# Fitting a nanobody to a plasmid stabilization protein

An arginine projects from a strand of the target, a plasmid stabilization protein from Bacillota, and meets both acidic and basic side chains of our starting nanobody. What should a binder offer it and the helices nearby?

Target sequence: MMFTLRFSRQAHKFLEKQPLDVRHRIRMALLELAKNPLANRQVKRLAGTDELLRLRIGDFRVVFSIEQEELLILIIAIGNRGDIYRRL

Starting nanobody: QVQLVETGGGLVQPGGSLRLSCTASGFTFSKSDMNWVRQAPGKGLEWLSGINGNGDNTYYADSVKGRFTISRDNAKNTLYLQMNSLQPDDTAVYFCAKIETIYDPPKPIFEIKVYWGQGTQVTVSS

Numbering is sequential along each chain and follows no antibody scheme. The arginine is target Arg6, and it faces the binder's CDR3 loop, while the binder's framework rests against the helices.

Each candidate makes changes to the current lead, initially the starting nanobody. Every structure here, and every gain, loss or tie, is computed rather than measured.

## CDR3 around target Phe7

Problem: What does p.Pro108Asp + p.Phe110Tyr do?

Solution: Predicted affinity rises sharply, and this candidate becomes the current lead. Binder Pro108 only grazed target Phe7 and Arg9, whereas Asp108 forms a salt bridge with that arginine. Binder Tyr110 keeps the backbone hydrogen bond to target Phe7 and the packing against His12, and adds contact with Arg9. Either change could contribute.

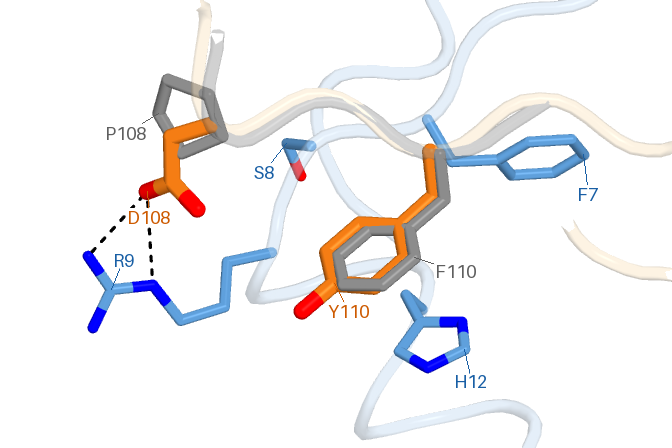
Binder p.Phe110Tyr + p.Pro108Asp, with old side chains gray, new ones orange, and target Phe7, Arg9 and His12 blue. Here and below, any dashes link polar atoms that lie close in one sampled model; the text follows the consensus of the predictions, so the two can differ.

Problem: How does p.Tyr59Phe + p.Tyr110Phe + p.Ile112Thr compare?

Solution: Predicted affinity is about level, so the lead stays. The phenylalanines preserve the tyrosines' contacts, suggesting that the hydroxyls matter little. Binder position 112 trades packing against target Phe7 and Arg27 for a backbone hydrogen bond to Leu5.

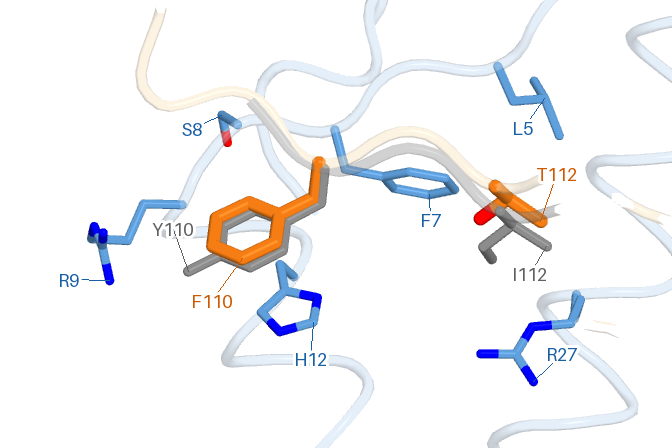
Binder p.Tyr110Phe + p.Ile112Thr beside target Leu5, Phe7, His12 and Arg27.

Problem: What follows from p.Tyr59Trp + p.Tyr110Ser + p.Ile112Trp?

Solution: Predicted affinity falls steeply. Binder Trp59 still meets target Leu20, and Trp112 extends to target Leu5, Leu15, Leu30 and Leu31. Binder Ser110 hydrogen-bonds to target His12 but leaves Arg9. Losing that ring, or accommodating bulky tryptophans, may outweigh the added contacts.

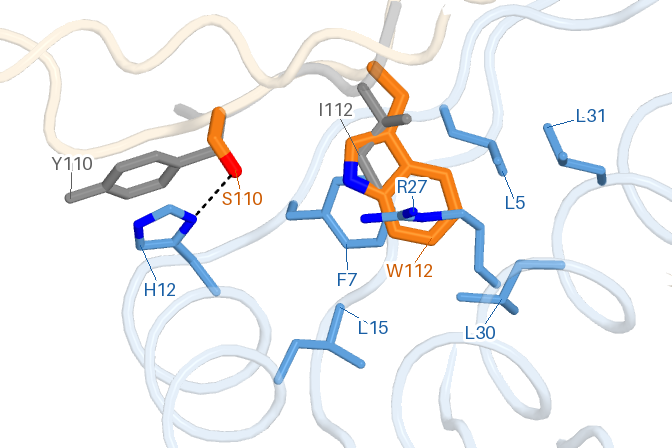
Binder p.Ile112Trp + p.Tyr110Ser among target Phe7, His12, Leu15 and Leu31.

Problem: And p.Tyr110Met + p.Glu111Gln + p.Ile112Gln?

Solution: This candidate is far less likely to bind, by the model, and cannot be placed reliably. It gives up an aromatic ring, the charge paired with target Arg6, and a hydrophobic partner for target Phe7. Their costs cannot be separated.

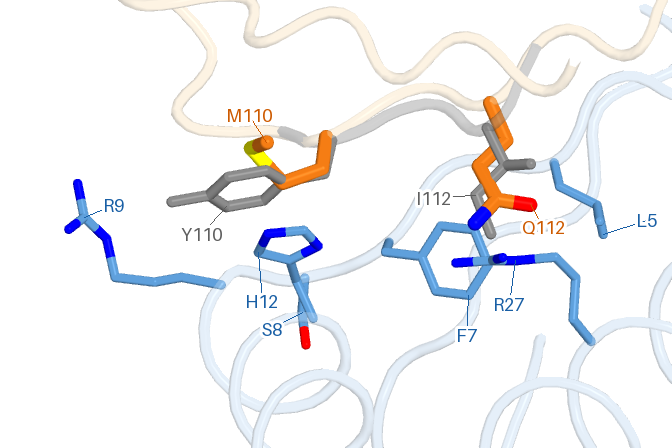
Binder p.Tyr110Met + p.Ile112Gln with target Phe7, His12 and Arg27.

Problem: Where does p.Tyr59Asn + p.Tyr110Met take us?

Solution: Predicted affinity is much lower. Binder Asn59 still touches target Leu20, while Met110 retains target His12 but loses Arg9. Elsewhere, packing against target Asp21 and Arg27 is reduced. Neither replacement offers a broad, flat ring, which may explain the drop.

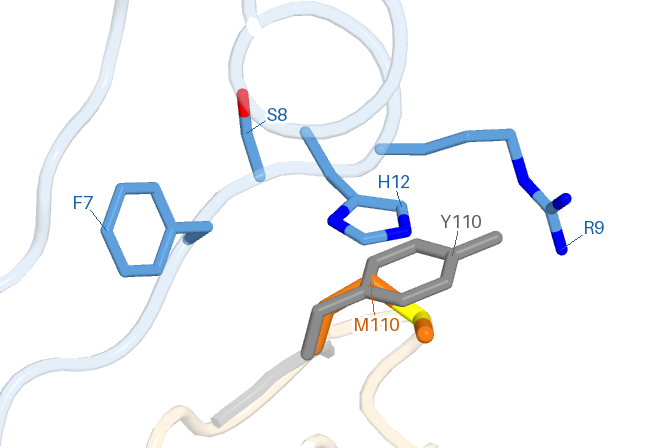
Binder p.Tyr110Met near target Phe7, Arg9 and His12.

Problem: What would you expect of p.Asn35Ser + p.Ile109Tyr + p.Tyr110Thr?

Solution: The combination is predicted to destabilize the complex greatly. Binder Ser35 loses a marginal contact with target His24, and Tyr109 gains a hydrogen bond to target Arg6. Binder Thr110 no longer reaches target Arg9, again casting suspicion on the missing ring.

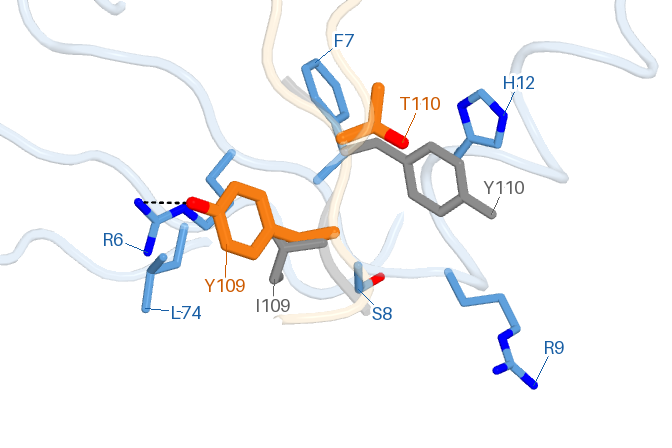
Binder p.Tyr110Thr + p.Ile109Tyr beside target Arg6, Arg9 and His12.

## The charges facing target Arg6 and Arg9

Problem: Which way does p.Lys107Val + p.Glu111Arg move the prediction?

Solution: Predicted affinity falls. Binder Val107 removes a positive charge near target Arg6, but binder Arg111 introduces another, replacing glutamate's salt bridge with simple packing. That charge reversal is the likelier cause.

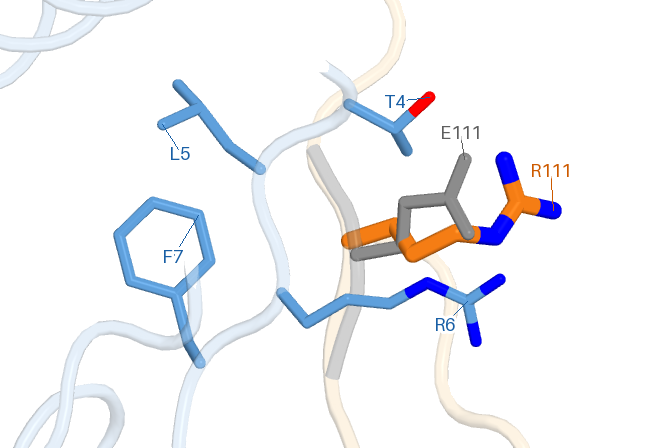
Binder p.Glu111Arg opposite target Thr4 and Arg6.

Problem: What about p.Asp108Arg + p.Ile109Glu + p.Tyr110Phe?

Solution: Predicted affinity hardly moves, and the lead stands. Binder Arg108 loses the salt bridge to target Arg9, while binder Glu109 forms one with target Arg6 and touches Leu74. Binder Phe110 keeps the ring's contacts. The new charge pair may compensate for the old.

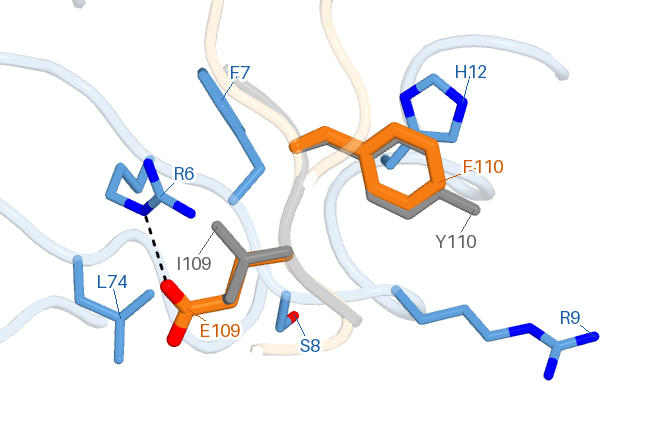
Binder p.Tyr110Phe + p.Ile109Glu with target Arg6, Arg9, His12 and Leu74.

Problem: How does p.Asn57His + p.Asp108Pro + p.Tyr110Phe fare?

Solution: Predicted affinity is far lower. Binder position 57 has no lasting contact in either form, and Phe110 packs as tyrosine did. Binder Pro108 gives up the bridge to target Arg9 with no new acid to compensate, the most plausible explanation.

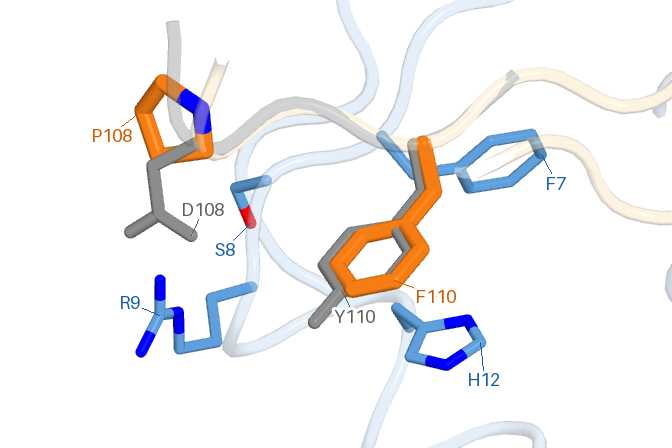
Binder p.Tyr110Phe + p.Asp108Pro near target Phe7, Arg9 and His12.

## The helical face and its neighbors

Problem: What happens with p.Tyr59Asp + p.Ile99Ala?

Solution: By the model, binding becomes much less likely, and no trustworthy arrangement emerges. In the lead, binder Tyr59 lies against target Leu20, and Ile99 against target Arg27. A charge beside leucine and a shortened hydrophobic side chain could both be costly.

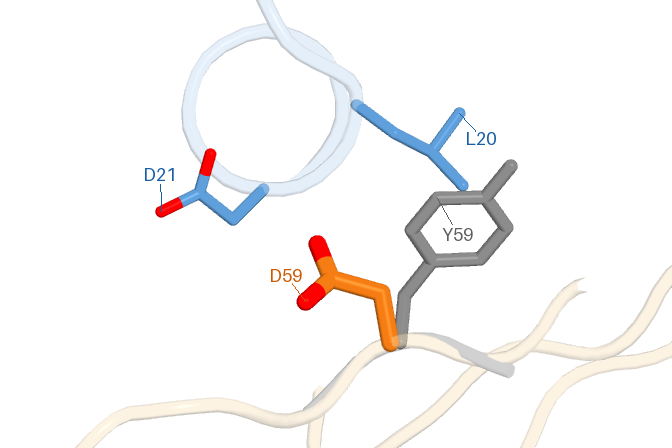
Binder p.Tyr59Asp, overlaid on the lead's pose, with target Leu20 and Asp21.

Problem: And with p.Ile99Asn + p.Tyr110Ser?

Solution: Predicted affinity falls a long way, and the binder's placement is uncertain. Small polar groups replace side chains that covered target Arg27, Arg9 and His12, so lost packing is a reasonable guess.

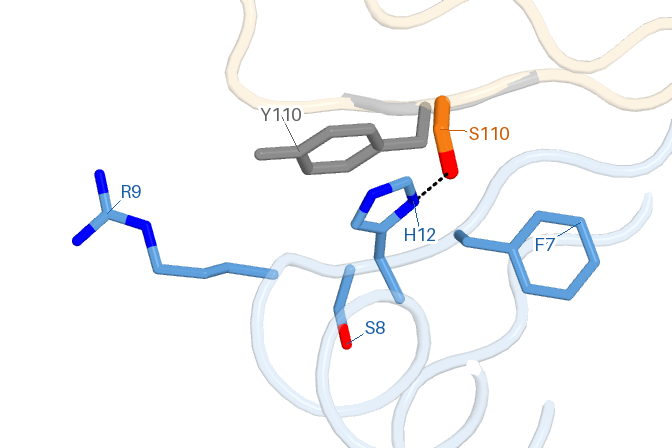
Binder p.Tyr110Ser with target Phe7, Arg9 and His12.

Problem: What is the effect of p.Asp108Lys + p.Val114Thr?

Solution: The pair is predicted to destabilize the complex severely. Binder Lys108 cannot pair with the similarly charged target Arg9, and the more polar binder Thr114 only brushes target Leu31, where valine sat closely. Both losses may count.

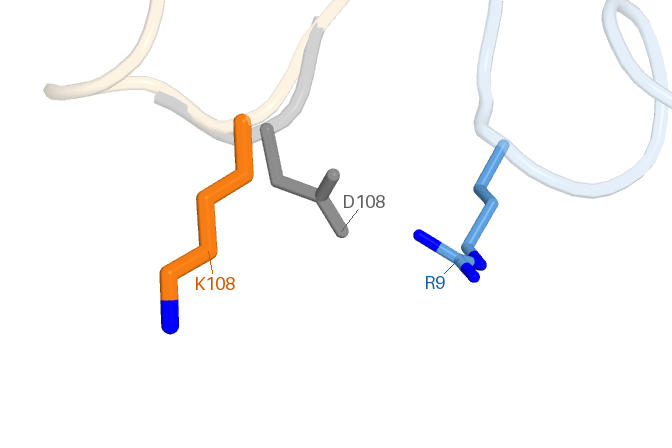
Binder p.Asp108Lys with target Arg9.

Problem: What would you expect of p.Ile99Phe + p.Ile109Thr + p.Ile112Leu?

Solution: Predicted affinity rises, making this the current lead. Binder Phe99 shifts from target Arg27 to His24 and Met28, both good partners for a ring. Binder Thr109 replaces packing against target Arg6 with a hydrogen bond and touches Phe7. Binder Leu112 keeps target Arg27, leaves Phe7 and makes a backbone hydrogen bond to Leu5. No change can be credited alone.

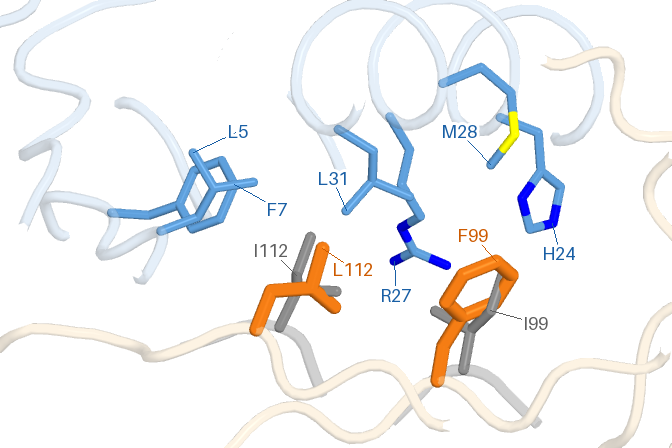
Binder p.Ile112Leu + p.Ile99Phe beside target Leu5, His24, Arg27 and Met28.

## The target strand and its surroundings

Problem: How does p.Asn57Thr + p.Lys107Arg compare with this lead?

Solution: Predicted affinity is essentially unchanged, and neither change is kept. Binder Thr57 still makes no steady contact, and Arg107 preserves the positive charge near target Arg6.

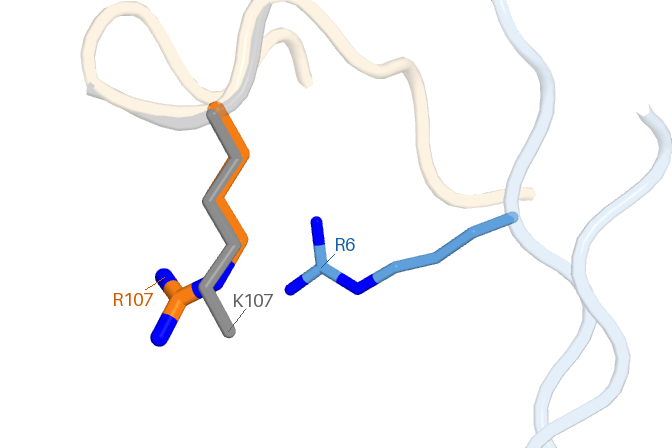
Binder p.Lys107Arg near target Arg6.

Problem: What does p.Tyr59Leu + p.Thr109Asp + p.Glu111Val bring?

Solution: Predicted affinity is lower. Binder Leu59 keeps contact with target Leu20, and Asp109 gains a salt bridge to target Arg6. Binder Val111, however, loses its own bridge and its contact with target Thr4. An acid at 109 apparently cannot cover the other changes.

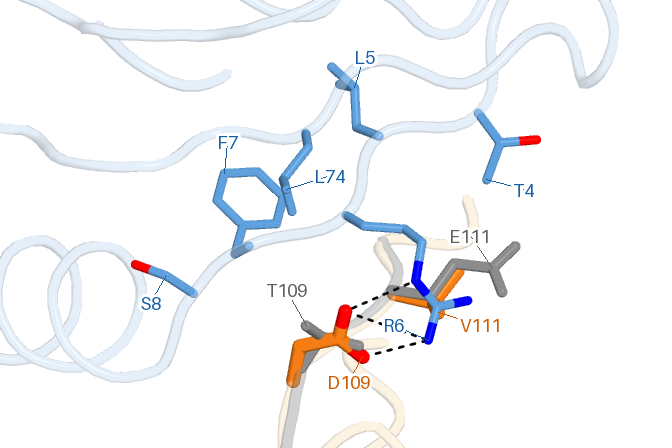
Binder p.Thr109Asp + p.Glu111Val opposite target Thr4, Arg6 and Phe7.

Problem: What about p.Lys31Ser + p.Lys107Arg + p.Lys113His?

Solution: Predicted affinity holds roughly steady, so the lead remains. Binder positions 31 and 113 have no persistent target contact before or after, and 107 again stays positive beside target Arg6.

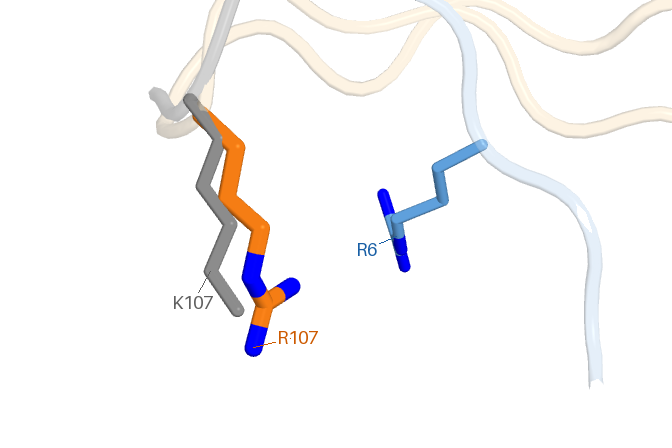
Binder p.Lys107Arg alongside target Arg6.

Problem: Where does p.Tyr59Ser + p.Glu111Ala + p.Leu112Asp land?

Solution: It is predicted to destabilize the complex. Binder Asp112 gains a salt bridge to target Arg27, but Ala111 loses the one to target Arg6, and Ser59 scarcely reaches target Leu20. Stripping water from an acid beside target Phe7 may add to the cost.

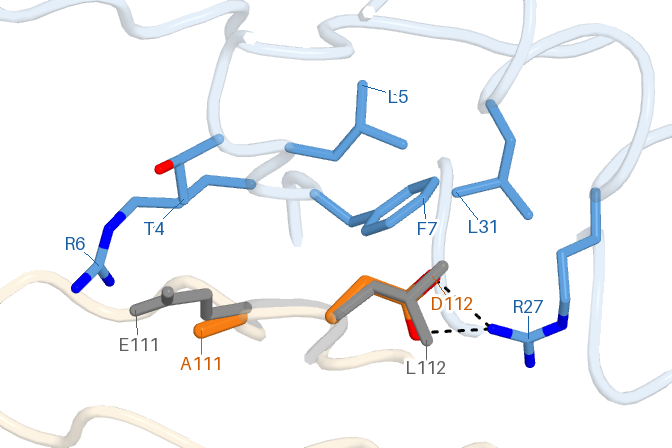
Binder p.Leu112Asp + p.Glu111Ala with target Arg6, Phe7 and Arg27.

Problem: How does p.Phe99Ile + p.Tyr110Lys fare?

Solution: Predicted affinity falls. Binder Ile99 touches target His24 and Arg27 but loses Met28. Binder Lys110 hydrogen-bonds to target His12 but leaves Arg9, perhaps repelled by it. Either missing ring could matter.

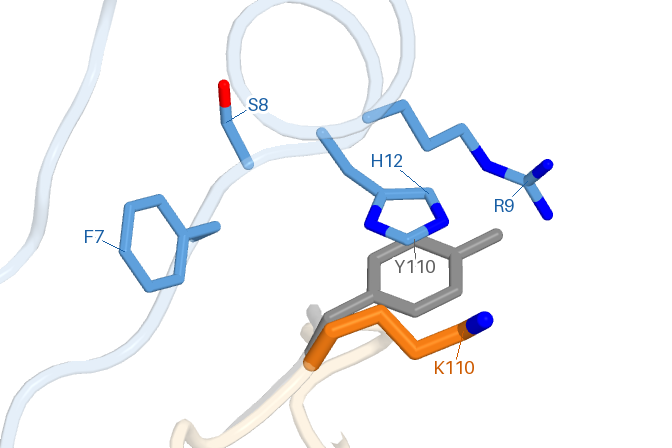
Binder p.Tyr110Lys near target Phe7, Arg9 and His12.

## The whole interface

The best design overall carries p.Ile99Phe + p.Pro108Asp + p.Ile109Thr + p.Phe110Tyr + p.Ile112Leu. Its predicted affinity is far higher than the starting nanobody's, and its interface is modelled with confidence.

Final nanobody: QVQLVETGGGLVQPGGSLRLSCTASGFTFSKSDMNWVRQAPGKGLEWLSGINGNGDNTYYADSVKGRFTISRDNAKNTLYLQMNSLQPDDTAVYFCAKFETIYDPPKDTYELKVYWGQGTQVTVSS

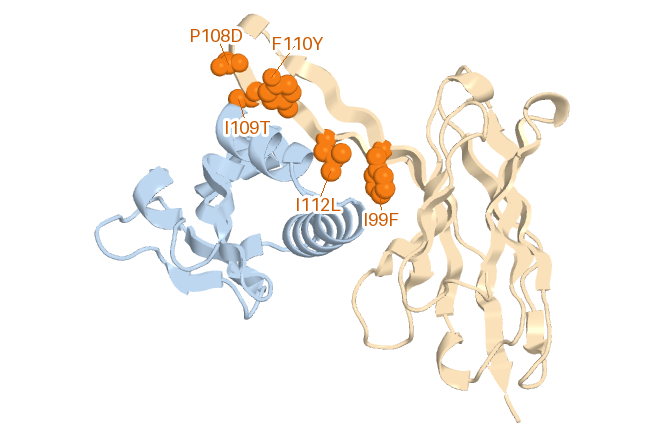
The final complex, target pale blue and binder pale orange, with side chains that differ from the start as orange spheres.

What, then, does this target want? Changes always came in groups, so each preference is an inference. The predictions favor a CDR3 whose backbone pairs with target Leu5 and Phe7 and whose acids meet the arginines: binder Asp108 for target Arg9, and binder Asp104 and Glu111 for target Arg6. They also favor tyrosine or phenylalanine at binder 110, against target Arg9 and His12, and the combination of binder Phe99, Thr109 and Leu112.

On the helical side, the favored surface is largely hydrophobic. An aromatic binder residue at 59 covers target Leu20, while binder Val37, Leu45, Trp47, Phe99, Val114 and Trp116 cover the patch around target Met28 and Leu31, although those framework positions were never varied.

The predictions argue against removing the binder's ring at 110 or its acid at 111, dropping the acid at 108 without a nearby replacement, and placing small or polar side chains at 99.